# A nanobody against Nocardia cytidine deaminase, side chain by side chain

The starting design was a nanobody (VHH) that sat across an acidic helix of Nocardia cytidine deaminase, with its CDR3 loop reaching toward a neighbouring strand.

Target sequence: MSWRNTTPQPIQDDMDDLLDHALNLAEERLAQRGEFYPFGMAIGASGERKLIGAGTGDAQQAKAMNFEALRSMRTDIRAAAVVVDMVLPETGSNGIEVHIEHSSGLAIGVLEPYTISRGEVHPEPLEGFTAQRLIW

Starting nanobody: QLQLVESGGGLVQAGGSLRLSCTASGSVFAMGWFRQGPGKEREFVASIRWSSGNTYYVDSVKGRFTISRDNAKNTLYLQMNSLKSEDTAVYYCAAADLGIRSGVSHWGKGTRVTVSS

In silico complex, binder last:
Amino acid sequence: MSWRNTTPQPIQDDMDDLLDHALNLAEERLAQRGEFYPFGMAIGASGERKLIGAGTGDAQQAKAMNFEALRSMRTDIRAAAVVVDMVLPETGSNGIEVHIEHSSGLAIGVLEPYTISRGEVHPEPLEGFTAQRLIW
Amino acid sequence: QLQLVESGGGLVQAGGSLRLSCTASGSVFAMGWFRQGPGKEREFVASIRWSSGNTYYVDSVKGRFTISRDNAKNTLYLQMNSLKSEDTAVYYCAAADLGIRSGVSHWGKGTRVTVSS
């Protein structure tokens, strides 16, 4: 991951912590109900992890409302993520998409393709990519 | 550069137990264990996401092996119970920038486990 080579360790730690817990929560919800509604997650300025459940309406509206909620909090948080369940158009497979930003200016996306079998989530290899800044 | 140092390998009788350790010199997203038996390709055994502690296992070790970590010591463990002769292998500690299945970024030198009948 090229962003790691130019990123101080404390910022890498924040990004890794947020990504890990965002994926874990999405996976738990998928295992329980087969789907999950878009949500946000943040690390506060003092390091506490926060769950953001902003949004009503369809998934796209909920995604947008979670971004807006995180933007309104940006002076109180140092890292933030928005997490959505999606269908990959090229394959028809399901995926968890995590958009992650740090107040330092870093923005990345991670895609976790997955399948569900017998109540268990089976993630595929994760894919990382550069993301557009939408919060900071 | 991230350094991974394994320990805890040895000779053990079938049905016995052994605990492997791996100390990492820095922060990681995920860590895990692979093994390579005589004449075989290296295979995945177990992994853990570092911050959450979420774990994954290959089916052949479920219920017998437990992966864990101690964040304060930056140390990964593999508790191996009910060992069988087919568990004989060199066990490698591994670290990854994303998931272990997305690609291992760093390998340890390995620690040998021999299970005798």
């Amino acid at each position: 991951m090229s962003w790691r080579n130019t990123t101080p360790q404390p910022i890498q730690d924040d990004m890794d912590d947020l990504l890990d817990h965002a994926l874990n929560l999405a996976e738990e919800r998928l295992a329980q109900r087969g789907e999950f509604y878009p949500f946000g997650m943040a690390i506060g300025a003092s390091g506490e992890r926060k769950l953001i459940g902003a949004g009503t309406g369809d998934a796209q509206q909920a995604k947008a409302m979670n971004f807006e909620a995180l933007r309104s909090m940006r002076t109180d948080i140092r890292a933030a993520a928005v997490v959505v369940d999606m269908v990959l158009p090229e394959t028809g497979s399901n995926g968890i998409e995590v958009h992650i930003e740090h107040s330092s200016g870093l923005a990345i996306g991670v895609l976790e393709p997955y399948t569900i079998s017998r109540g268990e989530v089976h993630p595929e290899p994760l894919e990382g990519f550069t993301a557009q800044r939408l919060i900071w | 550069q991230l350094q991974l140092v394994e320990s805890g390998g040895g000779l053990v009788q079938a049905g016995g137990s052994l605990r492997l350790s791996c100390t990492a010199s820095g922060s990681v997203f995920a860590m895990g264990w692979f093994r390579q038996g005589p004449g075989k390709e290296r295979e995945f055994v177990a992994s853990i996401r570092w911050s959450s502690g979420n774990t994954y296992y290959v089916d052949s070790v479920k219920g017998r092996f437990t992966i864990s970590r101690d964040n304060a010591k930056n140390t990964l463990y593999l508790q191996m119970n009910s060992l069988k002769s087919e568990d004989t292998a060199v066990y490698y500690c591994a670290a990854a920038d994303l998931g272990i299945r997305s690609g291992v970024s760093h390998w340890g030198k390995g620690t040998r486990v021999t299970v005798s009948s």

All structures and binding outcomes here were computed, and none was measured in an assay. Numbering runs sequentially along each chain and follows no antibody scheme.

In CDR1, the binder's F29 rested on target D16, L19 and D20. In CDR2, binder R49 formed salt bridges with target E27 and E112, while binder S51, S52, N54 and Y56 hydrogen bonded along the helix. In CDR3, binder D97 met target R4, binder L98 lay against target L126, and binder R101 paired with target E124.

## CDR2 and the acidic helix

The first variant combined S51Y and S52R and was predicted to weaken binding sharply. Both serines had hydrogen bonded to target D20, and S51 also to target D17 and H21. With two bulky replacements, the nanobody could not be placed reliably, so neither change could be singled out.

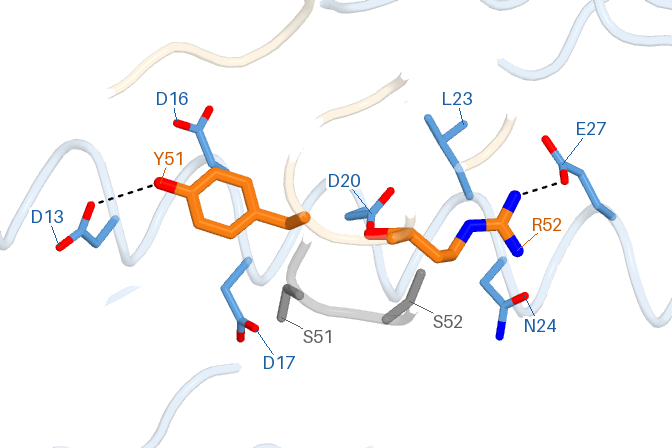
S51Y and S52R, with old side chains in gray, new ones in orange, and target residues including D17, D20 and E27 in blue. In every panel, a dashed line is a polar contact in that particular model; the discussion ignores those that don't recur across predictions.

S51R alone was predicted to strengthen binding greatly, and it became the best design so far. The arginine gave up the serine's hydrogen bonds and lay along target D16 and D17, where a positive charge plausibly suited the acidic surface. The pose also shifted, bringing binder F29 onto target L23 and L126, so part of the benefit may have been indirect.

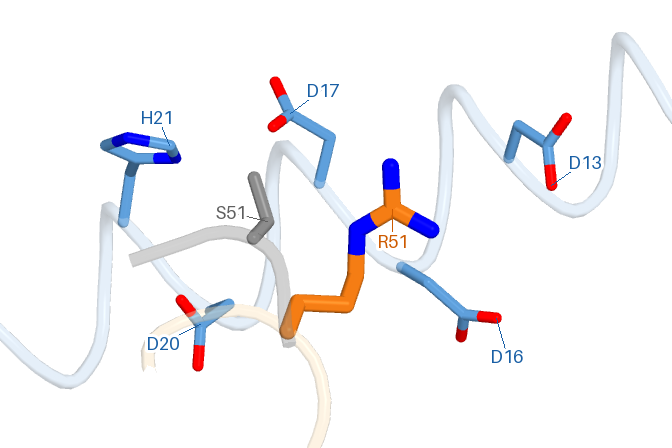
S51R beside target D13, D16, D17, D20 and H21.

Adding S52R to that design led to much weaker predicted binding, and the change was dropped. In place of the serine's hydrogen bond to target D20, the arginine bonded to target N24 and formed salt bridges with E27 and E112. However, the pose moved, and binder F29 and R49 both came off target L23. The new arginine may have intruded on a patch that R49 already served.

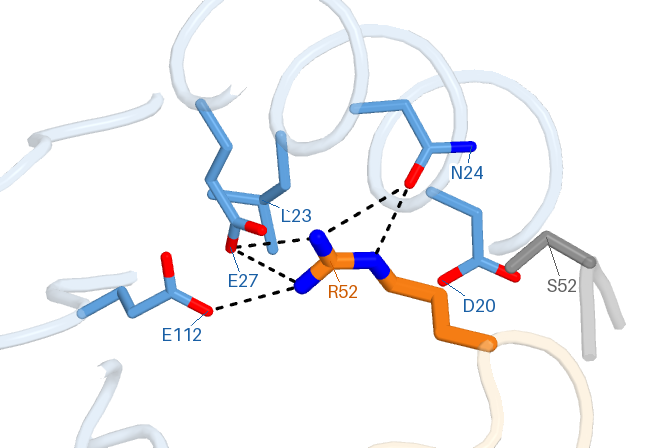
S52R with target D20, L23, N24, E27 and E112.

## CDR3, the target's strand and the E27 patch

Together, D97L, G99N and R101G were predicted to strengthen binding, and all three were carried forward. Binder L97 kept the aspartate's backbone hydrogen bond to target R4. Binder positions 99 and 101, which had only grazed the target in the best design so far, now both paired backbone to backbone with target G128. N99 also hydrogen bonded to target S2, and binder L98 reached target L19. Closer pairing with the strand was a likely reason, though no single change could be credited.

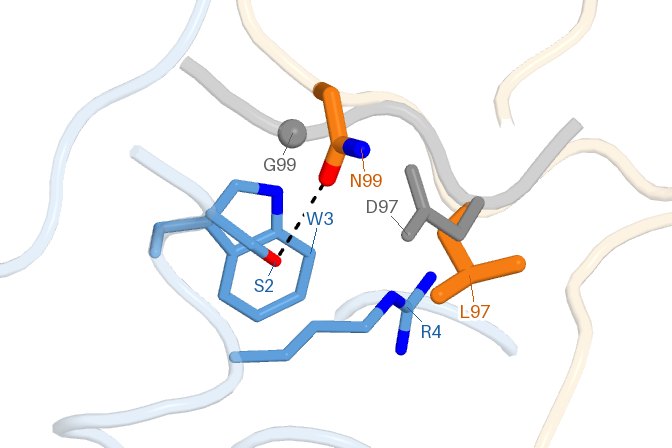
D97L and G99N near target S2, W3 and R4.

R49T was predicted to weaken binding severely and was not kept. The arginine had bridged target D20, E27 and E112, leaned on L23 and hydrogen bonded to N24. Threonine is short and uncharged, so it presumably could not span those partners, and no dependable pose emerged.

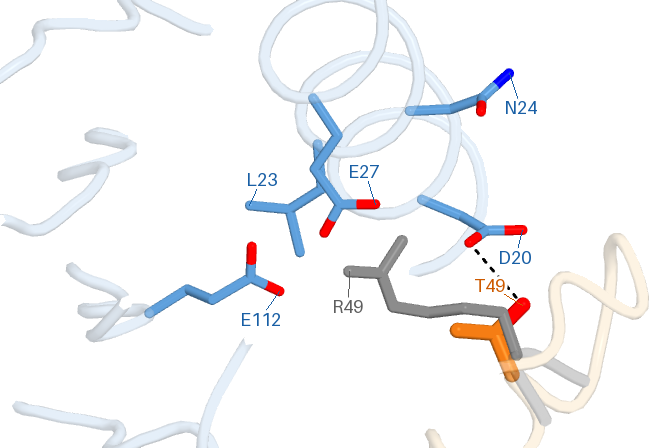
R49T among target D20, L23, N24, E27 and E112.

With G103E, predicted binding weakened, so the glycine stayed. Its backbone hydrogen bond with target L126 disappeared, and the glutamate only brushed target L126 and E127. This part of the loop may have preferred glycine's flexibility, and a negative charge near target E127 was unlikely to help.

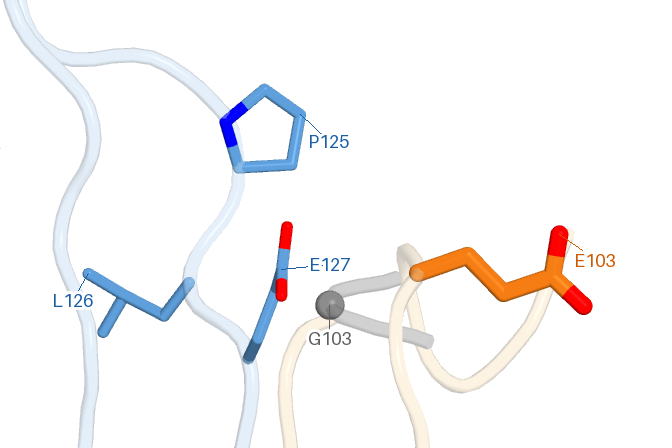
G103E next to target P125, L126 and E127.

A variant carrying N54S, N99G and G101R was predicted to weaken binding substantially and was set aside. Binder S54 preserved the hydrogen bond to target N24, but positions 99 and 101 lost all steady contact, including their backbone bonds to target G128. Binder I100 also left target F129. Release of CDR3 from the strand seemed the likeliest cause, although the three changes were not separated.

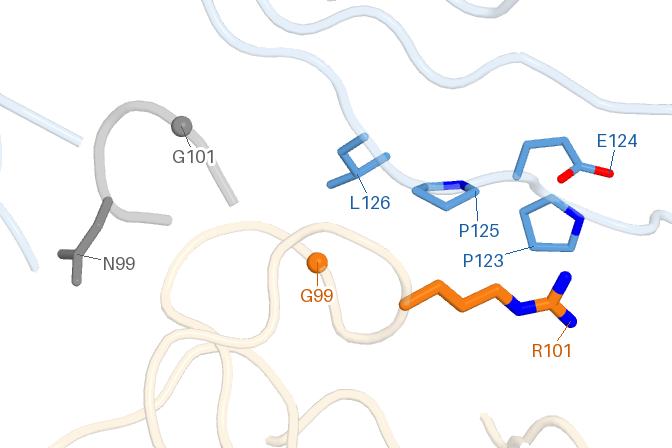
N99G and G101R near target P123, E124, P125 and L126, with the old binder laid onto the new pose.

## Around target D20 and H21

Pairing S52T with N99G left predicted binding about the same, and the best design so far stood. The threonine kept the hydrogen bond to target D20, added one through the backbone, and nestled against target D20 and H21. Binder G99 lost the asparagine's bonds to target S2 and G128, and binder R49 lost its salt bridge to target D20. Gains and losses may have cancelled, or N99 may have mattered little while binder G101 could still hold the strand.

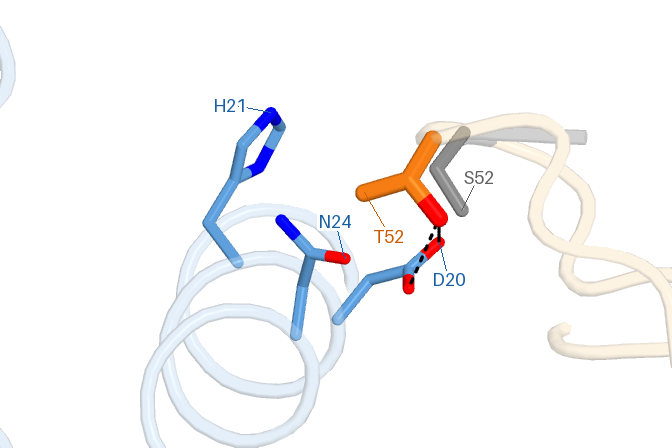
S52T facing target D20, H21 and N24.

S52R, tried again now that CDR3 had changed, made essentially no difference to predicted binding and was not adopted. This time the arginine lay over target D20, H21 and N24, exchanging the serine's hydrogen bond to D20 for one to H21. Binder R49 again lost contacts, but R52 did not pair with target E27 and E112. That different placement may explain why a change that had been costly in one background was tolerated in another.

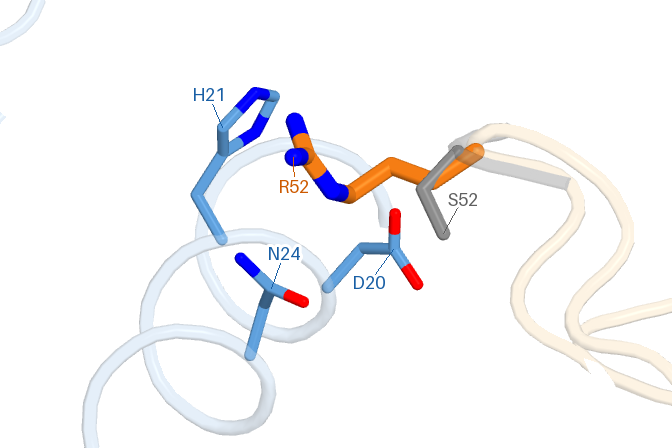
S52R alongside target D20, H21 and N24.

## The strand at G128 and the nonpolar patch beside it

The combination of I100Q and G101R was predicted to strengthen binding and became the best design so far. Binder I100 had rested on target F129, whereas Q100 made a backbone hydrogen bond with target G128. Binder R101 retained the glycine's bond to G128 and took over the contact with F129, whose aromatic ring can suit arginine's long chain and flat tip. These gains apparently outweighed the loss of binder G103's bond to target L126. Since R101 had made no steady contact in the variant with N54S and N99G, its value probably depended on its neighbours.

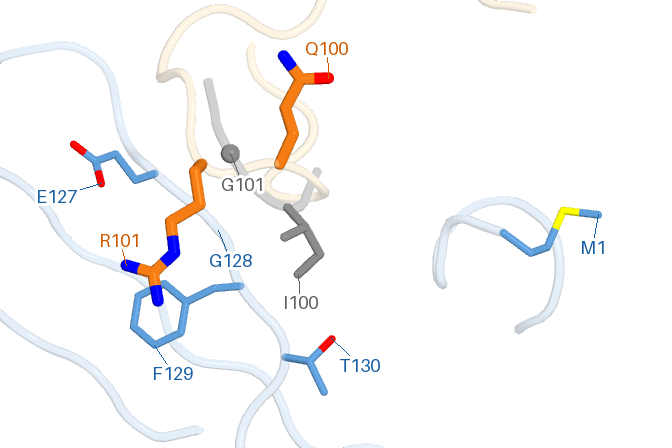
I100Q and G101R with target E127, G128, F129 and T130.

A large loss of predicted binding followed F29I, and the phenylalanine was retained. Its ring had touched target D16, L19, D20 and L23 on the helix as well as L126 in the adjacent loop. The variant had no trustworthy pose. Isoleucine is also hydrophobic, which suggested that the site needed the ring's breadth and reach.

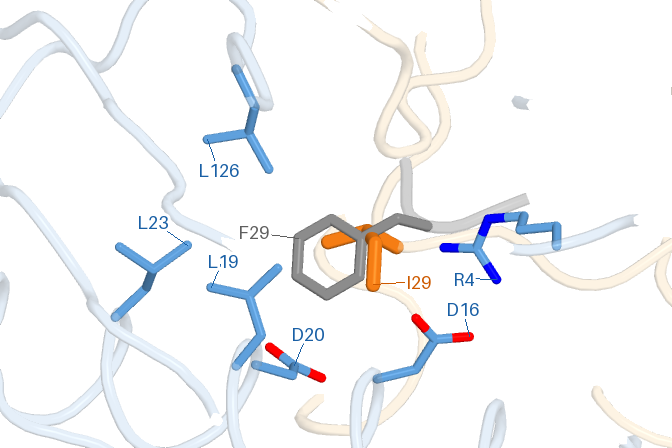
F29I amid target D16, L19, D20, L23 and L126.

R51Y, L97D and L98F together were predicted to weaken binding markedly, and none was kept. Locally, much looked reasonable: binder Y51 hydrogen bonded to target D13, binder D97 gained a salt bridge with target R4, and binder F98 added packing against target W3 and I108 to the leucine's contacts with L19, V110 and L126. However, the salt bridges from binder R51 to target D17 and from binder R49 to target D20 were lost, as was binder Q100's bond to the strand. Those losses may have dominated, but the contacts did not reveal which change was responsible.

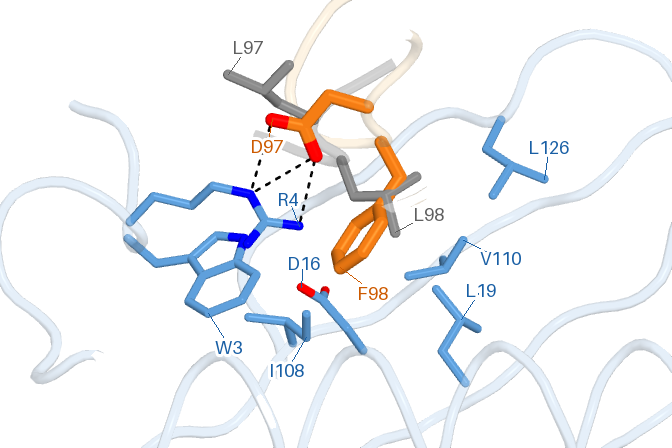
L97D and L98F with target W3, R4, L19, I108, V110 and L126.

## The rim near target P123 and E124

Y56W with G103R was predicted to weaken binding, leaving the best design so far unchanged. The tryptophan still touched target P123 but lost the tyrosine's hydrogen bond and packing with target E27. Binder R103 formed salt bridges with target E124 and E127, where glycine had made little contact, while binder L98 slipped off target L19. Exposed salt bridges often contribute little because water competes for both charges, so these may not have repaid the losses.

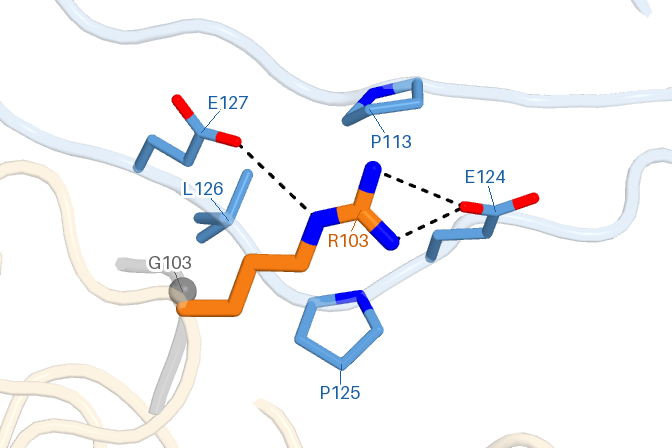
G103R near target E124, P125, L126 and E127.

## CDR1 and CDR2 across the helix

Predicted binding fell steeply with F29N, R51T and L97I, and the variant was discarded. It removed the ring spanning target L19, L23 and L126, took away the charge paired with target D17, and reshaped the side chain against target R4. No reliable pose remained to apportion the effect, though the F29I result suggested that losing the ring could have been enough.

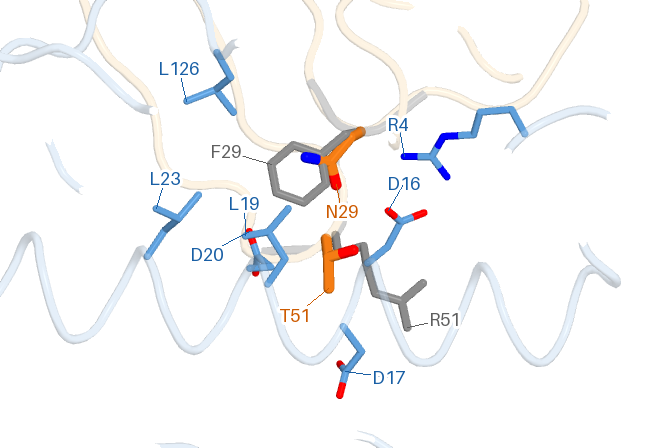
F29N and R51T laid onto the earlier design's pose, near target D16, D17, L19, D20 and L23.

F29P, R49S and N54M were jointly predicted to weaken binding greatly and were not carried forward. The original residues had covered the helix from target D16 to E27, with binder N54 hydrogen bonding to target N24. Their replacements yielded no credible binding position, consistent with the earlier single changes at binder F29 and R49. The part played by N54M remained unknown.

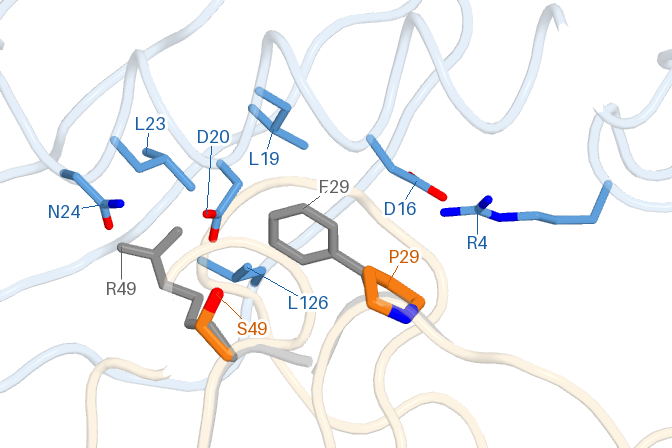
F29P and R49S laid onto the earlier design's pose, near target L19, D20, L23, N24 and L126.

## The interface as a whole

The best design overall carried S51R, D97L, G99N and I100Q, with position 101 back at its starting arginine. It was predicted to bind far more strongly than the start, with a confidently modelled interface.

Final nanobody: QLQLVESGGGLVQAGGSLRLSCTASGSVFAMGWFRQGPGKEREFVASIRWRSGNTYYVDSVKGRFTISRDNAKNTLYLQMNSLKSEDTAVYYCAAALLNQRSGVSHWGKGTRVTVSS

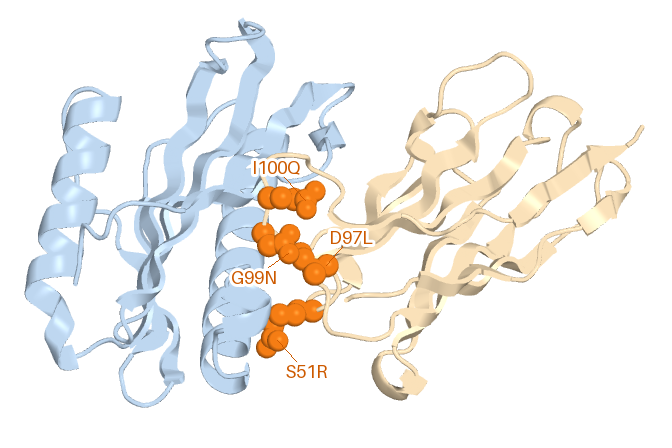
The whole final complex, with the target in pale blue, the binder in pale orange and side chains that differ from the start as orange spheres.

Along the target's acidic helix, the predictions favored an aromatic ring and two long, positive side chains. Binder F29 covered target L19, L23 and L126, binder R49 paired with target D20 and E27, and binder R51 paired with target D17. Around them, binder S52, N54 and Y56 supplied hydrogen bonds to target D20, N24 and E27.

In CDR3, the favored design placed a leucine at 98 against target L19, V110 and L126, and paired its backbone with target G128. Binder L97, N99, Q100 and R101 were favored as parts of combinations, so the loop's fit to the strand was a firmer lesson than any one of those side chains.

The predictions argued against shrinking binder F29 or R49, putting an acid at binder 103, or letting CDR3 lose its backbone pairing. Extra positive charge was not a general remedy, even on this acidic surface: variants with arginine at binder 52 or 103 never improved predicted binding, including those that formed new salt bridges.